The target was a NUDIX hydrolase from Alphaproteobacteria.

Target sequence: MASQETFVAQSGIIPYRNKGKDLEVLLITSVGSSRWILPKGHIEDGMSPRESATKEALEEAGVNGTVSTKKIGDYTYSKKEKKNGPIYKVDIYAMHVNFELEIWPEEGERRRKWMPIQEAIKSVNEKGLRSVIRHFSELMGK

Starting binder sequence: MDTLRDQRHFMVEVLGAWIASNSAKKRKKGHIVLLSFREKYAEEVKNDPELEAKVERYLASYQ

The two are predicted to dock like this:
Amino acid sequence: MASQETFVAQSGIIPYRNKGKDLEVLLITSVGSSRWILPKGHIEDGMSPRESATKEALEEAGVNGTVSTKKIGDYTYSKKEKKNGPIYKVDIYAMHVNFELEIWPEEGERRRKWMPIQEAIKSVNEKGLRSVIRHFSELMGK
Amino acid sequence: MDTLRDQRHFMVEVLGAWIASNSAKKRKKGHIVLLSFREKYAEEVKNDPELEAKVERYLASYQ
């Protein structure tokens, strides 16, 4: 953890759908390491965190839908082992997915997969991210 | 208001922005993906002159 309390601001989306009484979430793979993560990115100039997160979901995962007005959680992470490197803080909004496109900018560089939320929690290695997904599960009563 | 047609238009605008990026990697990727979009959604593009005009304009703009 850096000695400074400054974070690099990011935002992202937890895309979800209801399949009967089951709650599913959409995960994507990180480029390079193929870890399961949520769509996220740096907040673009002139955009709110919510708008930027919505754009990232379309670009990285090919989905769009109804996005929560407020973030449902956040987490921090750092790039591996760089003691004085930046710490990223990711605000997460929930998206009820209404549209999935089959052609999107990062298709082919990332996989996407719908998972039951308990499987998604088990599939994510990053502790902070797992906690956000678990928190979402609790908010949705699943 | 939010229809699948609206989402196809939104995706084309996003891809157009990639084609206009200062990043050569993004420009190339945006171009490739927009070509794939035109092929995958050929019938929808053919039946939507506004969408077709955007798709062709953005493809022609690739540097």

All structures and outcomes described here were predicted by a model, not measured in an experiment.

The first trial, L4K/L15M, was predicted to make binding stronger. Both positions lay in the binder's first helix and kept their partners, with K4 against target F99 and M15 against target P105. The binder shifted, however: its Q7 traded a hydrogen bond to target N64 for one to the backbone of G65, its R8 reached target F99, and its M11 left target W104 and P105. Neither change could be credited alone, and both entered the parent sequence, the design on which the next trial was built.

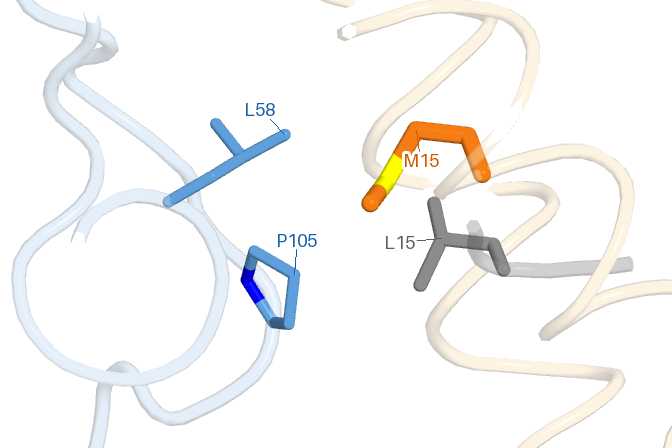
L15M is shown near target L58 and P105, with the old side chain in gray, the new one in orange and target residues in blue. The close-ups each come from a single predicted structure, whose polar contacts are dashed; the text goes by what most predictions agree on, which may be fewer bonds.

The complex with the binder bearing Q7K was predicted to be far looser than with the parent sequence. Binder Q7 had formed hydrogen bonds with target N64, N98 and the backbone of G65, whereas the variant could not be placed reliably. A glutamine amide both donates and accepts hydrogen bonds, and lysine, whose side chain only donates, probably could not sustain that network.

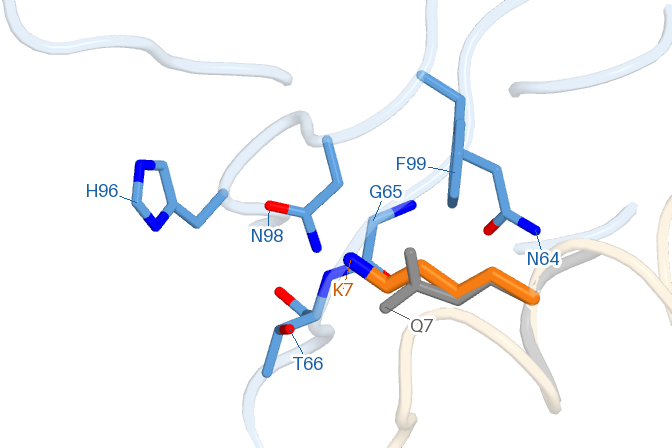
Q7K is laid onto the earlier pose beside target N64, G65, N98 and F99.

With K4P, the binder was expected to bind less tightly. Binder K4 had rested on target F99, but proline found no lasting partner, and contacts elsewhere with target L101 and I103 were lost. Proline has a short reach and no backbone amide hydrogen, so it may also have disturbed the start of the first helix.

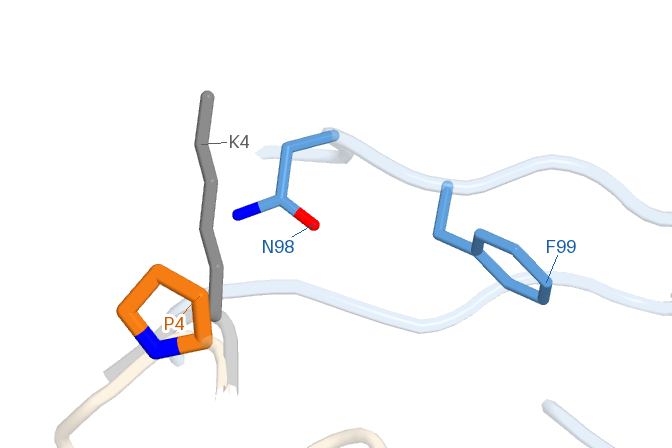
K4P is shown beside target N98 and F99.

F10H/M11Y weakened predicted binding. In the first helix, F10 had lain against target T54 and K55, which histidine only grazed. Tyrosine at binder position 11 kept methionine's contacts with target L58 and L101 but not those with N64 and F99. Both changes brought polar groups to largely nonpolar contacts, and either could have been responsible.

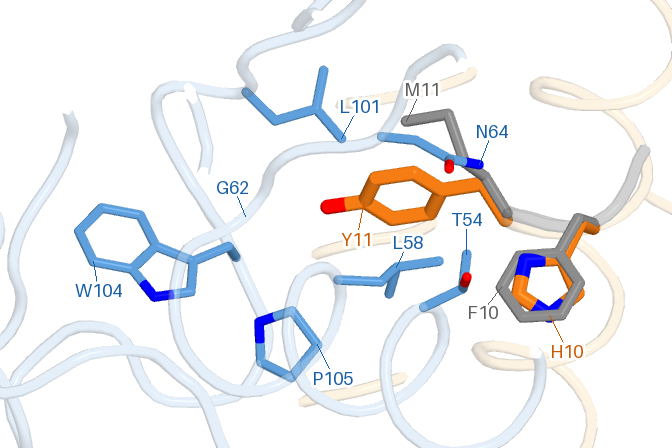
F10H/M11Y is shown among target residues including T54, L58, N64 and L101.

The modelled complex for W18Y/Y41F was much looser than that of the parent sequence. Binder W18, in the first helix, had covered target E59 and P105 and donated a hydrogen bond to E59, while binder Y41, in the second, had touched target F99. No dependable arrangement emerged for the variant. Loss of the broad indole ring was a plausible cause, although the trial did not separate the two changes.

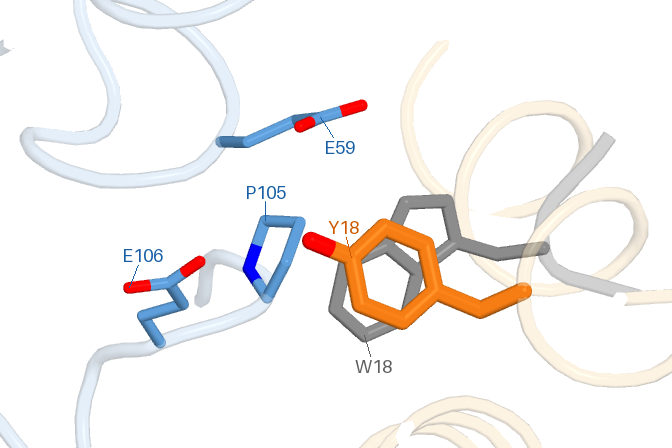
W18Y is shown with target E59, P105 and E106.

With D2S/Q7N, the binder was expected to bind about as tightly as before, and the parent sequence was retained. Serine gave up the salt bridge from the binder's N-terminal loop to target R50. In a shifted pose, binder N7 hydrogen-bonded to target N64 and touched F99, though it no longer reached G65 or N98. The contrast with Q7K suggested that an amide suited this position even on a shorter side chain.

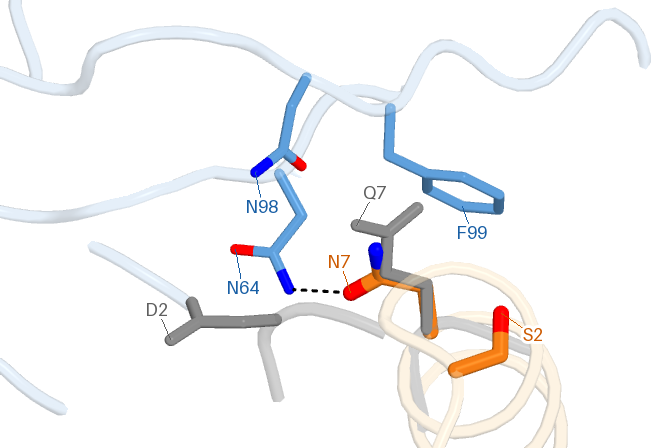
D2S/Q7N is shown near target N64, N98 and F99, with the old binder laid onto the new pose.

D2E/Q7E/M15R was predicted to make binding far weaker. The three original residues had engaged target R50, the region around N64, and P105, respectively, but the variant's position was uncertain. Glutamate at binder position 7 lacked the amide's donor group, and arginine at 15 brought charge to a nonpolar contact. Either might have outweighed the conservative change in the loop.

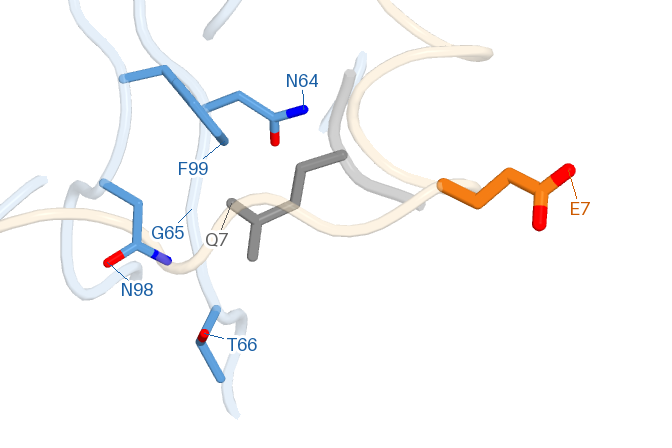
Q7E is laid onto the earlier pose near target N64, G65, T66 and N98.

The complex formed with S36R was computed to be far looser than with the parent sequence. Like serine, arginine at this second-helix position touched target I103, and it added a salt bridge to target E107. Binder K29, however, lost its own bridge to E107, binder V33 left I103, and binder K40 exchanged a hydrogen bond to the target E100 backbone for a bridge to E102. The new ion pair apparently came at its neighbors' expense.

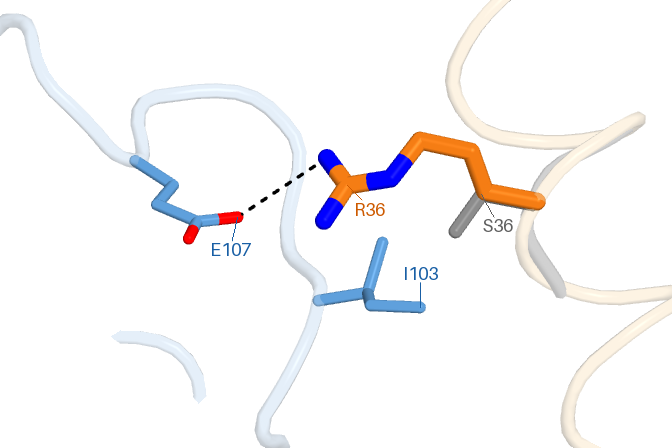
S36R is shown with target I103 and E107, with the old binder laid onto the new pose.

With D2W/K4P/F10W, the binder was expected to bind much less tightly. The replaced residues had contacted target R50, F99, T54 and K55, and the variant had no trustworthy placement. Proline had already been unfavorable alone, so the effect of the two tryptophans remained unknown.

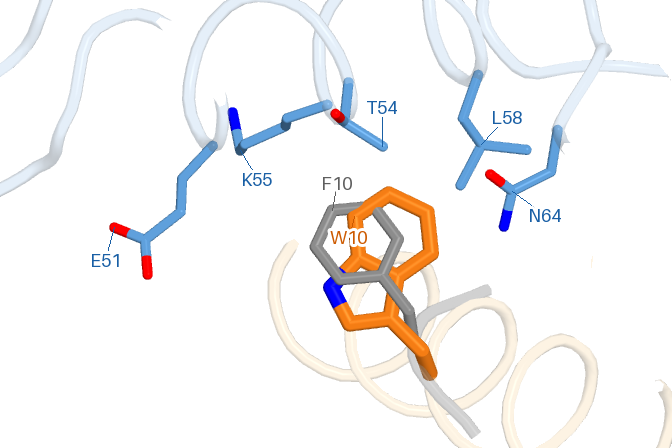
F10W is shown among target E51, T54, K55, L58 and N64.

S36I greatly weakened predicted binding. Serine had sat against target I103, whereas isoleucine held no consistent contact. The binder gained interactions elsewhere, including a salt bridge from its K26 to target E59, but its first helix lost packing against target N64, F99 and L101. Together with S36R, this suggested that position 36 needed a small side chain for both helices to seat well.

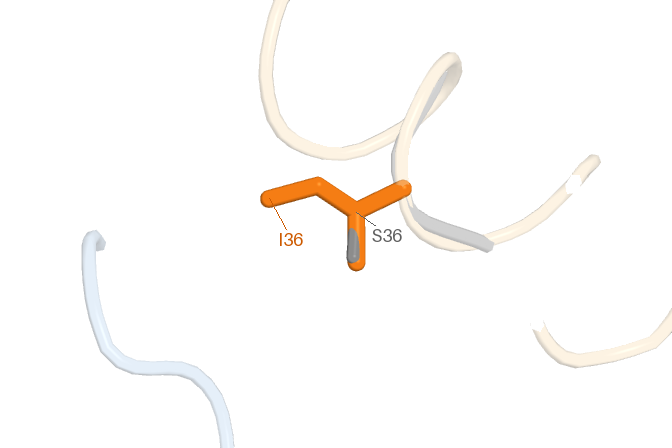
S36I is shown with the old binder laid onto the new pose and no target residue near enough to draw.

The complex with the binder bearing M11F was predicted to be tighter than with the parent sequence. Phenylalanine kept the contacts with target L58, F99 and L101 while giving up N64, and binder K4 gained a contact with target N98. A rigid, nonpolar ring probably fitted this hydrophobic patch better than flexible methionine. M11F was carried forward.

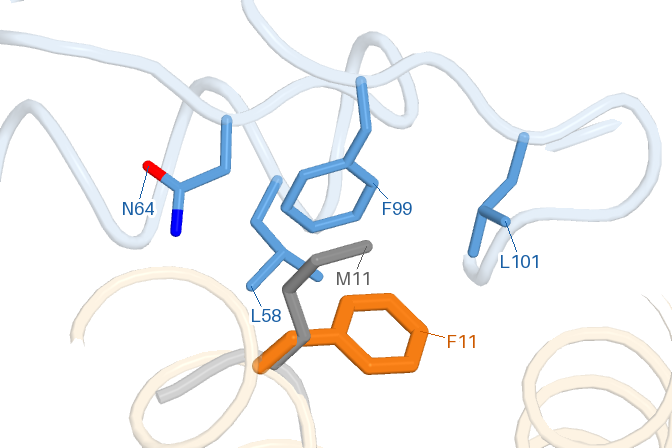
M11F is shown against target L58, N64, F99 and L101.

With D2S/I32A/F37L, the binder was expected to bind less tightly. Serine again removed the salt bridge to target R50. In the second helix, position 32 only brushed target I103 before and after, while L37 met target F99 and L101 more fully than phenylalanine had. Since D2S had been tolerated alongside Q7N, these contacts offered no clear explanation.

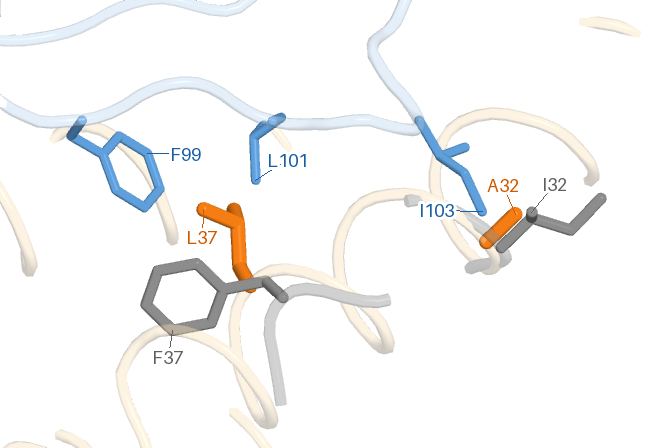
I32A/F37L is shown with target F99, L101 and I103.

K40R was predicted to make binding weaker. Arginine at this second-helix position preserved the hydrogen bond to the backbone of target E100 but lost the salt bridge to E102. The charge was unchanged, so lysine's compact tip was probably better shaped to serve both partners.

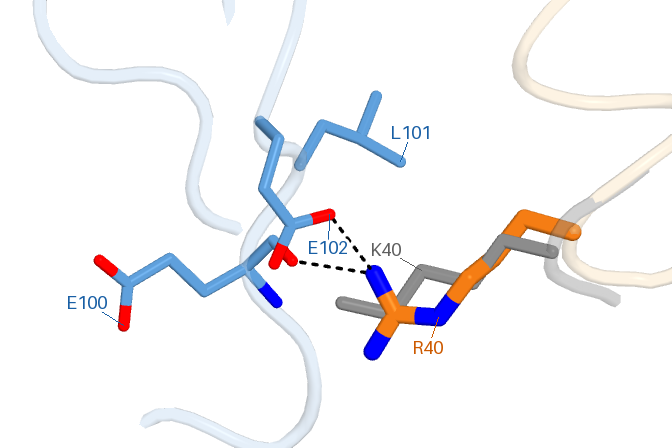
K40R is shown beside target E100, L101 and E102.

The modelled complex for F11M/M15L/W18Y was far looser than that of the parent sequence. Binder Y18 still hydrogen-bonded to target E59, and binder L15 still met target P105, but the pose moved. Binder residue 11 left target L58 and F99 for I103, W104 and P105, and binder Q7 lost hydrogen bonds to target N64 and G65. Undoing M11F probably contributed, although the other changes could have shared the cost.

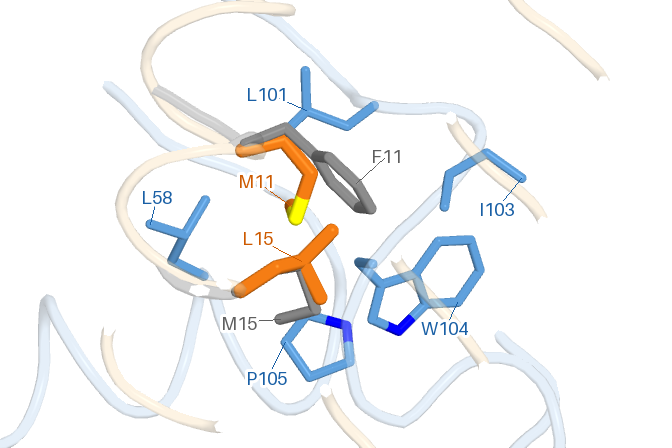
F11M/M15L is shown near target L58, L101, W104 and P105, with the old binder laid onto the new pose.

With D2S/M15Y, the binder was expected to bind far less tightly. Binder D2 had paired with target R50 and binder M15 had leaned on target P105, but no reliable pose was found after the changes. The earlier tolerance of D2S pointed tentatively to tyrosine, whose ring may have been too bulky beside P105.

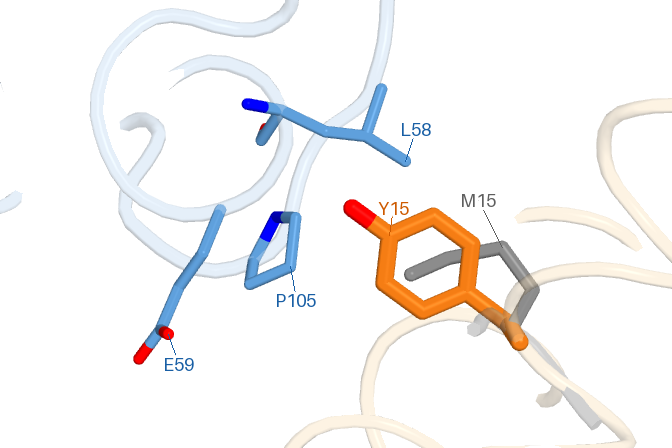
M15Y is shown with target L58, E59 and P105.

K4L/R8L/F11I was predicted to make binding far stronger. Binder L4 touched target F99 as well as N98, and binder L8 settled against F99, which arginine had only skimmed. Binder I11 retained target L58, F99 and L101 and added N64. The second helix gained contacts with target I103, E102 and the E100 backbone, although its K29 lost the bridge to target E107. Aliphatic side chains on successive helical turns probably formed a continuous nonpolar ridge around target F99. The credit belonged to the set, and all three joined the parent sequence.

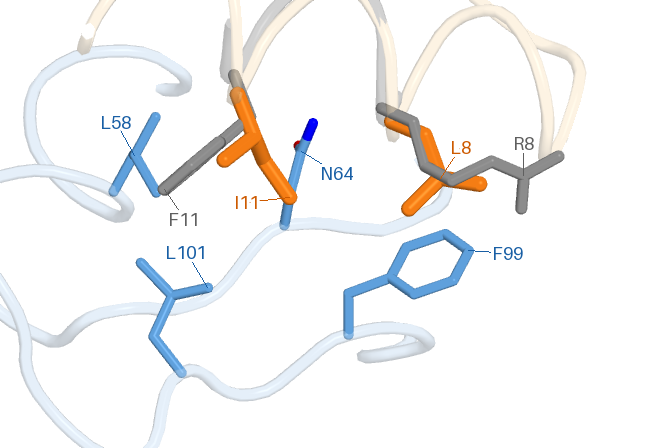
R8L/F11I is shown against target L58, N64, F99 and L101.

The complex formed with Y41A was computed to be about as tight as with the parent sequence. Alanine still touched target F99 but lost tyrosine's hydrogen bond to the E100 backbone. Binder F37 and K40 gained contact with F99 as binder L4 and Q7 lost it, suggesting that nearby residues could compensate for the missing ring. The change was not kept.

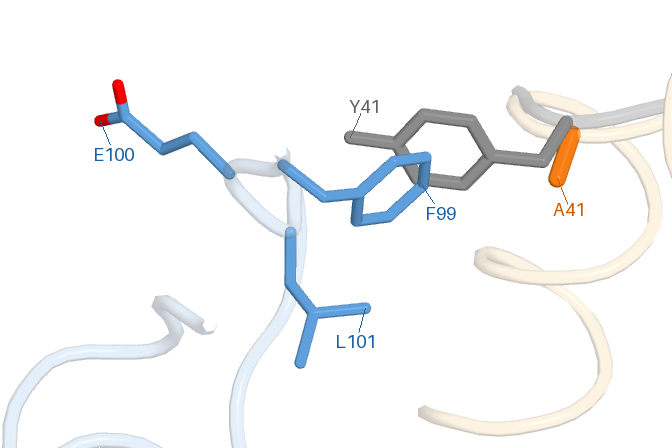
Y41A is shown beside target F99, E100 and L101.

With L4M, the binder was expected to bind about as tightly as the parent sequence. Methionine lay against target N98 and F99 just as leucine had, consistent with their similar size and nonpolar character. Leucine was retained.

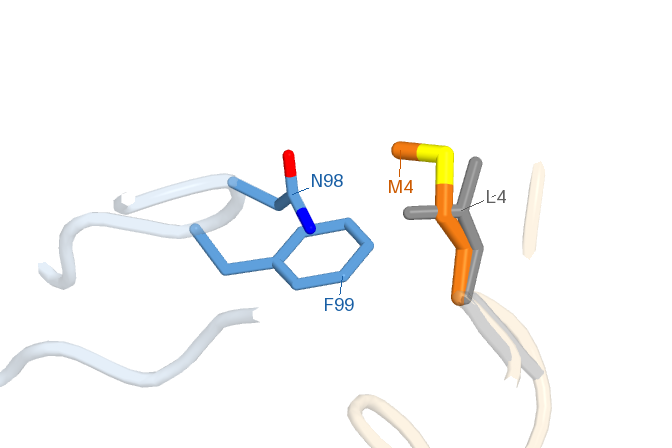
L4M is shown beside target N98 and F99.

The best design overall was the one produced by K4L/R8L/F11I, and it was predicted to bind far more tightly than the starting binder. Because position 4 had returned to leucine, its net changes were R8L/M11I/L15M.

Final binder sequence: MDTLRDQLHFIVEVMGAWIASNSAKKRKKGHIVLLSFREKYAEEVKNDPELEAKVERYLASYQ

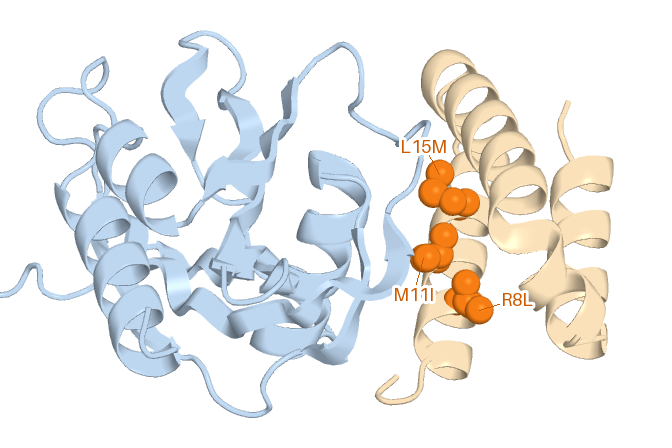
The whole final complex is shown with the target in pale blue, the binder in pale orange and the side chains of R8L/M11I/L15M as orange spheres.

Against this target, the predictions favored a first helix with a nonpolar face: leucine or methionine at binder position 4, leucine at 8 and isoleucine at 11, together covering target F99, L58 and L101. Phenylalanine also improved on methionine at 11. Around that core they favored an amide at binder position 7 for target N64 and its neighbors, phenylalanine at 10 against target T54 and K55, methionine at 15 on target P105, and tryptophan at 18 spanning target E59 and P105, although the last three were varied only alongside other changes. In the second helix, they favored a small residue at 36 against target I103 and lysine at 40 for the target E100 backbone and E102. Binder V14 and V33 also lined the interface but were never varied, while the salt bridge from binder D2 and the ring of binder Y41 appeared dispensable in at least one setting each.

The predictions disfavored proline at binder position 4, charge at 7, larger side chains at 36 and arginine at 40. They also went against combinations that placed polar rings at 10 and 11, arginine or tyrosine at 15, or tyrosine at 18.